The target is a metal-sulfur cluster assembly factor from a Dehalococcoidia bacterium.

Target sequence: MEEITKEELVEVIRAQLQDVYDPEFGFNIIELGLVYDIQVNDGVAEITMTFTTPFCPYGPALIEQTRLKVLEIPEITDVKVNITFDPPWDPRVHASEDVKLLLGMTGITSLLAGGGEDLD

Starting nanobody, numbered sequentially along the chain: QVQLQESGGGLVQAGGSLRLSCAASGRTDGIAAFGWFRQAPGTEREFVAAILSINDRTYYADSVKGRFTISIDKAKNTVYLQMNSLKPEDTAVYYCAAFVQRRGRPLRVYWGQGTQVTVSS

In silico complex, binder last:
Amino acid sequence: MEEITKEELVEVIRAQLQDVYDPEFGFNIIELGLVYDIQVNDGVAEITMTFTTPFCPYGPALIEQTRLKVLEIPEITDVKVNITFDPPWDPRVHASEDVKLLLGMTGITSLLAGGGEDLD
Amino acid sequence: QVQLQESGGGLVQAGGSLRLSCAASGRTDGIAAFGWFRQAPGTEREFVAAILSINDRTYYADSVKGRFTISIDKAKNTVYLQMNSLKPEDTAVYYCAAFVQRRGRPLRVYWGQGTQVTVSS
Repeated sequence: MEEITKEELVEVIRAQLQDVYDPEFGFNIIELGLVYDIQVNDGVAEITMTFTTPFCPYGPALIEQTRLKVLEIPEITDVKVNITFDPPWDPRVHASEDVKLLLGMTGITSLLAGGGEDLD
Repeated sequence: QVQLQESGGGLVQAGGSLRLSCAASGRTDGIAAFGWFRQAPGTEREFVAAILSINDRTYYADSVKGRFTISIDKAKNTVYLQMNSLKPEDTAVYYCAAFVQRRGRPLRVYWGQGTQVTVSS
């Protein structure tokens, strides 16, 4: 019936990942900029992602939630989640503008207060 | 759509206290965080404080740490900012923001209209 292109399937995967939430911040892993790459070949999705900190006690649960959420997609038969810290996650670069605003890292006001909030 | 209404601003002497409130109405499902921001004339709007709905973790600008406390009444979708030991430098319009995250949708920020806080020396 429908023939989903690789590019369309990647976008479906990205949309699904907006329902995977980081338990420390409560924002989804896409908004936080934790997903570095999405590849799909022959029904196998390969997700390259990171954590907000190298020592993340929620890491295994986040990996499993990511895998299960992507497996909800009928065209996906297997999911591989690769964790990397290269580059290290930097919310000032990787997070969405709205997440940056909340955490005081954008240019709206935090730097003008003479010592804005750092993420760490 | 979320609508935010701030209240509690006013004129106060240095060293005094004020408590700001921000009531969220409309489609309030999916509010992941509330924030308080402020803007003095001729400056950019700056972050003051935030609270995350998932775990009540709070964040503060360095200039207000120890003096301001953000809190939330989740049943009323209302966030508060208790401002103690106020300084003339705290004079600004204070804005409430709600960070809304719904299933399958990008994060959206809604702003209130602001409430004036004036701290006299």

All structures and binding outcomes here are computed predictions, and none has been measured.

Problem: Is the variant with binder replacements L52->H and R57->M expected to keep, gain or lose binding?

Solution: It is likely to lose binding, so the starting design remains the running best. In CDR2, L52 rests against target F25, while R57 only grazes target E24. The variant has no reliable modelled pose. A polar histidine may suit the phenyl ring less well than leucine, but the two replacements cannot be judged separately.

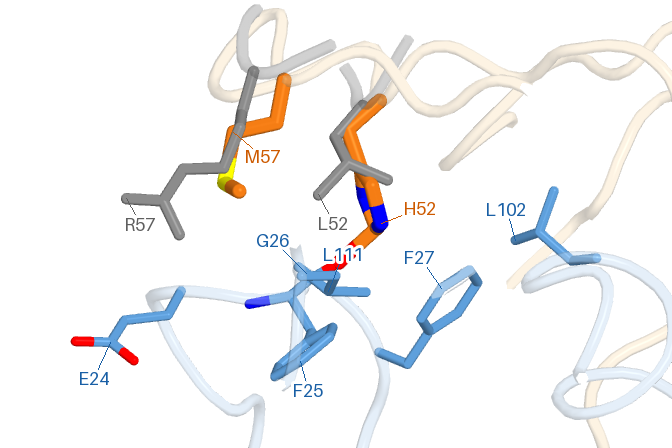
L52->H and R57->M near target E24 and F25, with old side chains gray, new ones orange and target residues blue. Throughout, dashed lines are the polar contacts of just the one model drawn; the text follows the consensus of the predictions, so the two can differ.

Problem: If binder S53->W were the only difference from the running best, would binding remain the same?

Solution: No, it is predicted to increase, and W53 is carried forward. Neither side chain at this CDR2 position holds a steady contact with the target. The neighbouring binder I54 moves its packing from target G26 to F25. Binder Q101 loses a hydrogen bond to the target N28 backbone, and binder R103 stops packing against target D19. These changes do not readily explain the gain, which may be indirect.

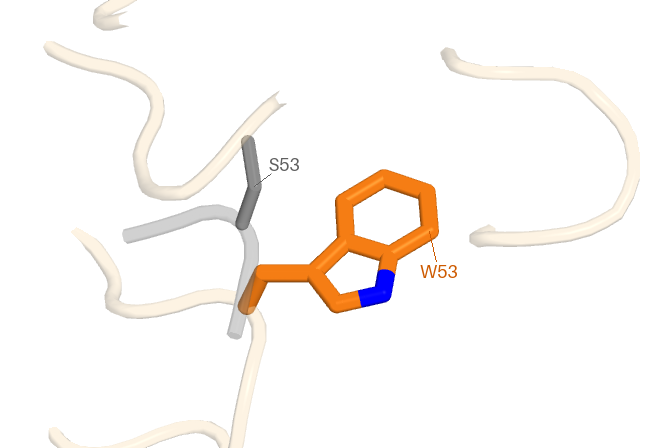
S53->W, with no target residue close enough to be drawn.

Problem: What verdict would you give binder P106->D for binding the target?

Solution: Neutral; predicted binding is about flat, and P106 stays. This CDR3 proline only brushes target E31. Aspartate adds a hydrogen bond to target Q18 but brings a negative charge close to E31, so attraction and repulsion may cancel.

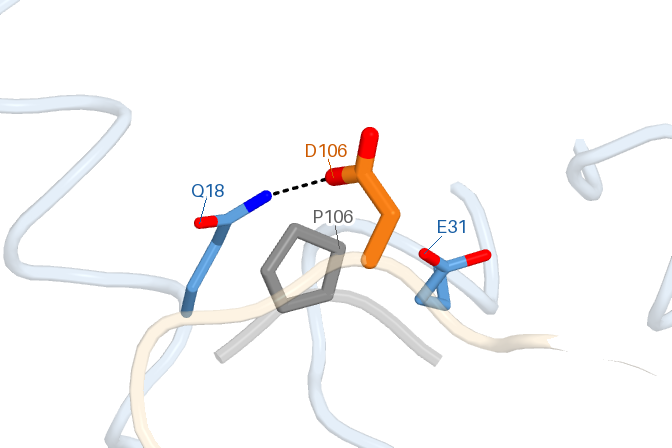
P106->D beside target Q18 and E31.

Problem: How is the thermodynamic favourability of binding affected by binder L52->I?

Solution: It is predicted to fall sharply, and L52 is retained. Leucine lies against target F25, whereas the isoleucine variant cannot be placed with confidence. Both side chains are hydrophobic and equal in size, but isoleucine branches nearer the backbone. Together with the histidine variant, this suggests that leucine's particular shape matters.

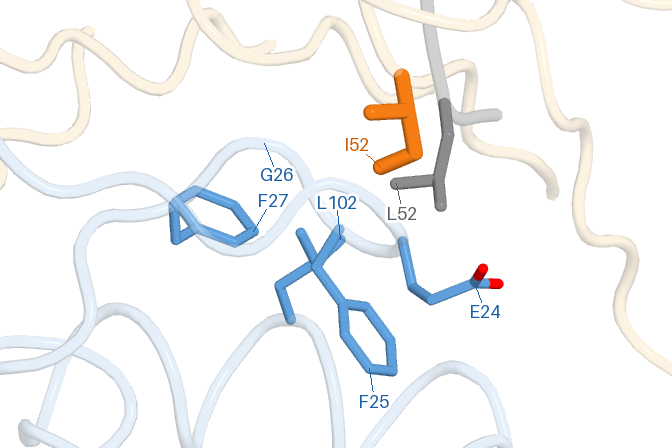
L52->I near target F25, G26 and F27.

Problem: Is the binder A50->G variant expected to keep, gain or lose binding?

Solution: It is likely to lose binding, so A50 stays. The methyl group of this CDR2 alanine meets target L102, while glycine only skims target M105. The pose shifts, and among other changes binder A33 also leaves target L102, while binder F47 and Y59 gain target M105 and T106, respectively. Those gains apparently do not repay the loss of close packing around L102.

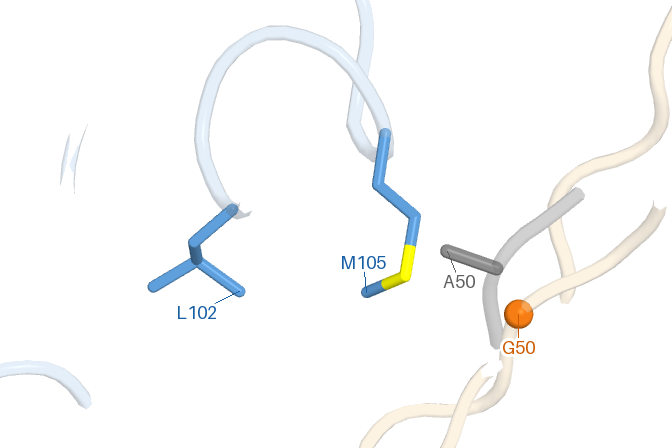
A50->G beside target L102 and M105.

Problem: If binder A32->S were the only difference from the running best, would binding remain the same?

Solution: No, the model predicts an increase, and S32 joins W53 in the running best. Both alanine and serine sit against target F27 from CDR1. With serine, binder A33 and F99 also reach that ring, and binder I54 returns from target F25 to G26. The hydroxyl shows no hydrogen bond to the target, so the benefit may come from fuller enclosure of F27.

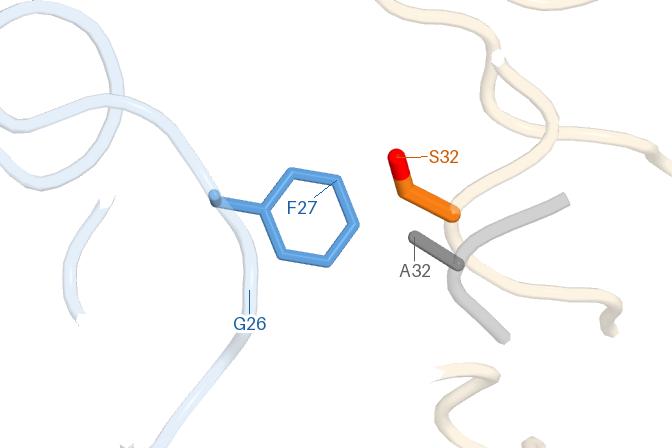
A32->S beside target G26 and F27.

Problem: What verdict would you give binder Y59->F for binding the target?

Solution: Strongly unfavourable; predicted binding drops steeply, and Y59 is kept. This CDR2 tyrosine leans on target L103, and removing its hydroxyl leaves no dependable pose. No hydrogen bond from that hydroxyl to the target is seen, so the contacts leave the size of the loss unexplained.

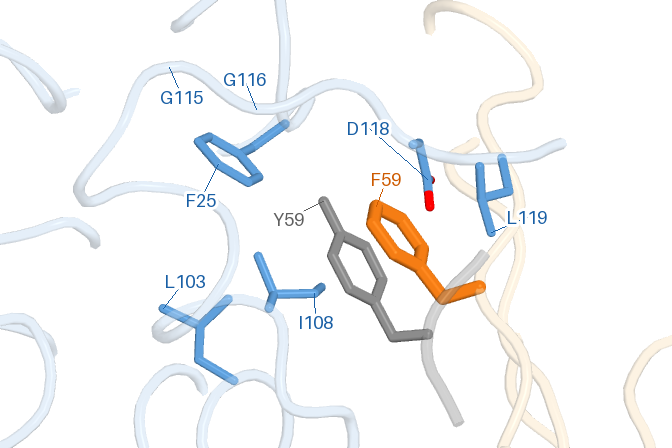
Y59->F with target residues including F25, L103 and I108.

Problem: How is the thermodynamic favourability of binding affected by binder F99->Y?

Solution: It goes down a great deal in the prediction, and the replacement is dropped. F99, in CDR3, nestles among target F27, L101 and L102. The tyrosine variant yields no trustworthy pose. A plausible reason is that a hydroxyl at the tip of the ring finds no partner in this hydrophobic patch.

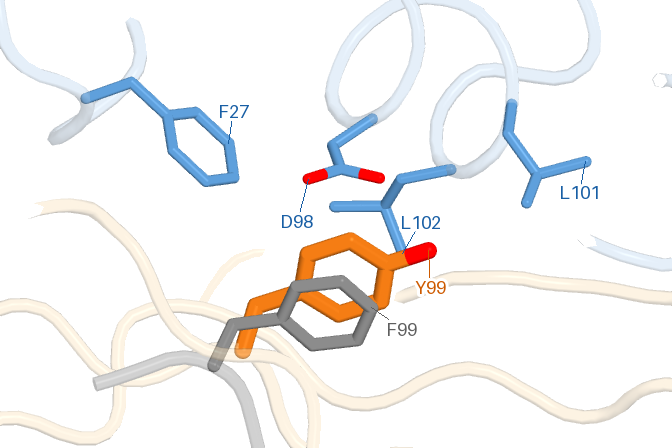
F99->Y among target F27, D98, L101 and L102.

Problem: Is the binder S32->Y variant expected to keep, gain or lose binding?

Solution: It is likely to lose much of its binding, so S32 remains. Serine fits against target F27, but with tyrosine the model finds no convincing arrangement. Since alanine and serine are both accommodated, the space beside F27 is probably too tight for a large ring.

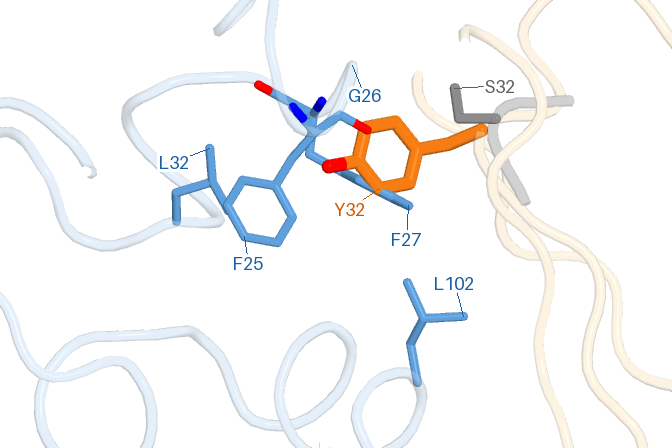
S32->Y laid onto the earlier design's pose, near target F25, G26 and F27.

Problem: If binder F99->W and G104->P were the only differences from the running best, would binding remain the same?

Solution: No, it is expected to increase, and both CDR3 replacements are carried forward. W99 keeps the packing against target F27, L101 and L102 and adds a hydrogen bond to the target D98 backbone, something an indole NH can do and a phenyl ring cannot. Binder G104 has a backbone hydrogen bond to target D19, whereas proline, which lacks a backbone NH, makes no lasting contact.

The pose shifts, bringing binder Y59 onto target L102 and T106. Binder A33 loses its packing with target F27 and L102, and binder F47 leaves the target's own G104. This variant alone cannot divide the credit between the replacements.

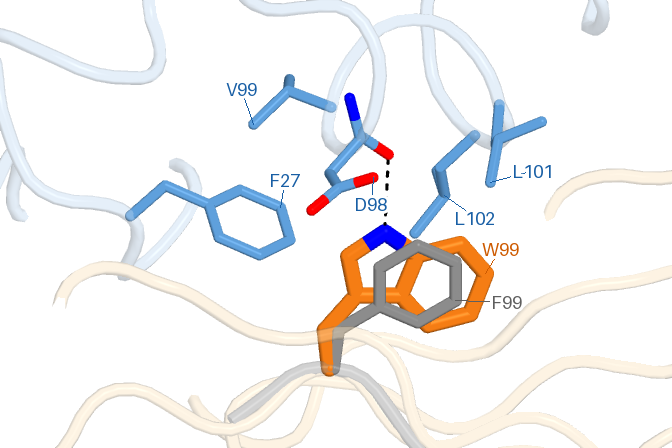
F99->W with target F27, D98, L101 and L102.

Problem: What verdict would you give binder W99->F for binding the target?

Solution: Unfavourable; computed binding goes down, and W99 stays. Phenylalanine touches the same three hydrophobic target residues but loses the hydrogen bond to target D98. Binder Y59 leaves target L102 and T106, while binder A33 and F47 recover their earlier contacts. Because binder P104 is still present, this isolates a benefit from tryptophan, probably through its hydrogen bond and the pose it supports.

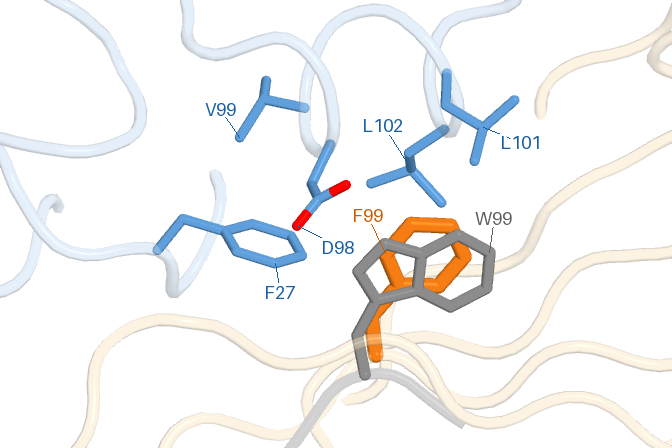
W99->F with target F27, D98, L101 and L102.

Problem: How is the thermodynamic favourability of binding affected by binder L107->K?

Solution: It is predicted to drop heavily, and L107 is retained. This CDR3 leucine lies against target F27, E31 and D98. The two acids might seem to invite lysine, yet the variant has no reliable pose. The site appears to need a branched hydrophobic group more than an opposite charge.

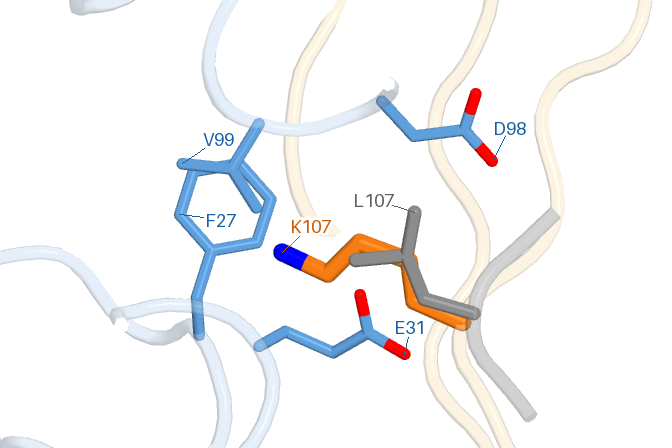
L107->K laid onto the earlier design's pose, near target F27, E31 and D98.

Problem: With W99 and P104 now in the binder, is its Y59->F variant expected to keep, gain or lose binding?

Solution: It is likely to lose binding, and the running best is unchanged. Y59 contacts target L102 and T106, while F59 keeps L102 but trades T106 for L103. Binder A33 and F47 regain their earlier packing. Tyrosine is preferred in both backgrounds, perhaps because its polar tip helps position the ring, though the contacts do not establish this.

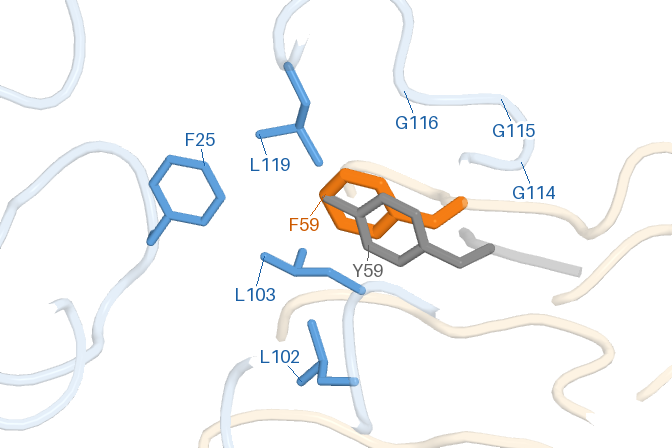
Y59->F with target residues including F25, L102 and L103.

Problem: If binder L107->A were the only difference from the running best, would binding remain the same?

Solution: No, a large decrease is predicted, so L107 stays. Alanine is probably too short to span target F27, E31 and D98 as leucine does, and no credible pose emerges. Read alongside lysine, this suggests that the position needs both bulk and nonpolar character.

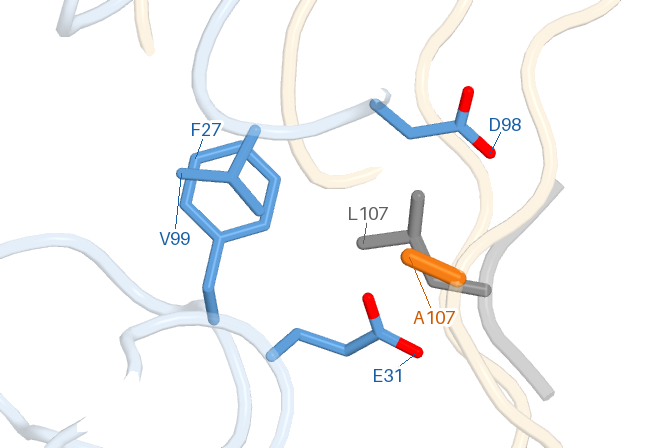
L107->A laid onto the earlier design's pose, near target F27, E31 and D98.

Problem: What verdict would you give binder A33->P for binding the target?

Solution: Strongly unfavourable; predicted binding falls a long way, and A33 is kept. This CDR1 alanine now makes only glancing contact with target F27 and L102, yet the proline variant cannot be confidently placed. Such light contacts hardly explain the loss; proline may instead distort the backbone next to binder S32.

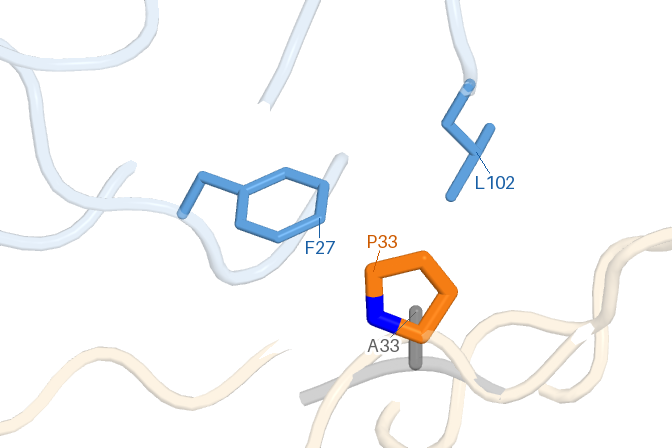
A33->P laid onto the earlier design's pose, near target F27 and L102.

Problem: How is the thermodynamic favourability of binding affected by binder Y59->F and W99->F together?

Solution: It goes down in the prediction, and neither replacement is adopted. F59 exchanges target L102 and T106 for L103. F99 keeps its hydrophobic neighbours but lacks the hydrogen bond to target D98. Binder A33 and F47 again recover contacts, apparently without compensating. Each replacement is also unfavourable alone, and neither rescues the other.

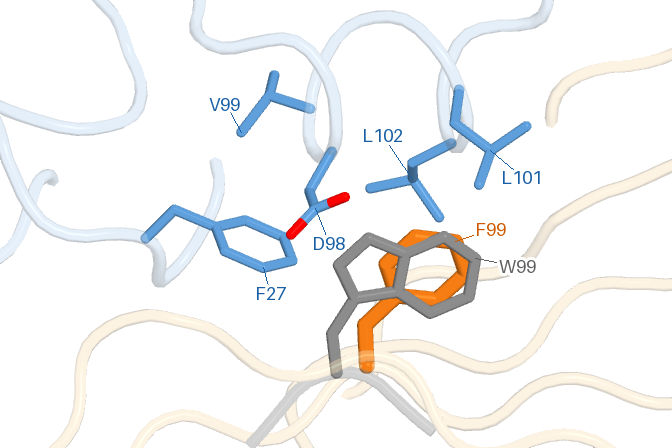
W99->F with target F27, D98, L101 and L102.

The best design overall carries A32->S, S53->W, F99->W and G104->P. It is predicted to bind far better than the starting nanobody, with a confidently modelled interface.

Final sequence: QVQLQESGGGLVQAGGSLRLSCAASGRTDGISAFGWFRQAPGTEREFVAAILWINDRTYYADSVKGRFTISIDKAKNTVYLQMNSLKPEDTAVYYCAAWVQRRPRPLRVYWGQGTQVTVSS

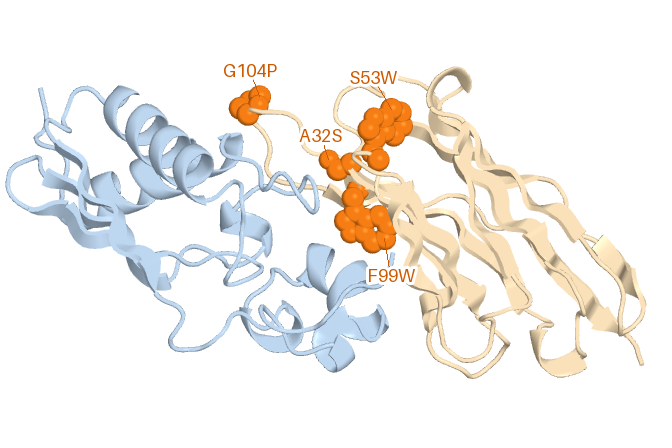
The whole final complex, with the target pale blue, the binder pale orange and side chains that differ from the start as orange spheres.

The predictions favour close packing around target F25 and F27 in a loop, and L101 and L102 in a helix. On the binder, that means a small residue at 32, alanine at 33 and 50, leucine at 52 and 107, tyrosine at 59, and tryptophan at 99, where it also bonds to the target D98 backbone. W53 helps without steady contact, while the contribution of P104 is unresolved.

Binder N55, Q101 and R103, never varied, supply hydrogen bonds to target E24, hydrogen bonds to target G26 and N28, and a salt bridge to target D19, respectively. Framework F37 and F47 extend the packing to target L101, M105 and T106.

The predictions argue against bulk at binder position 32, proline at 33, glycine at 50, and a charged or tiny side chain at 107. They also discourage the seemingly conservative replacements L52->I, Y59->F and F99->Y, so exact shape and the placement of polar atoms appear to matter as much as hydrophobicity.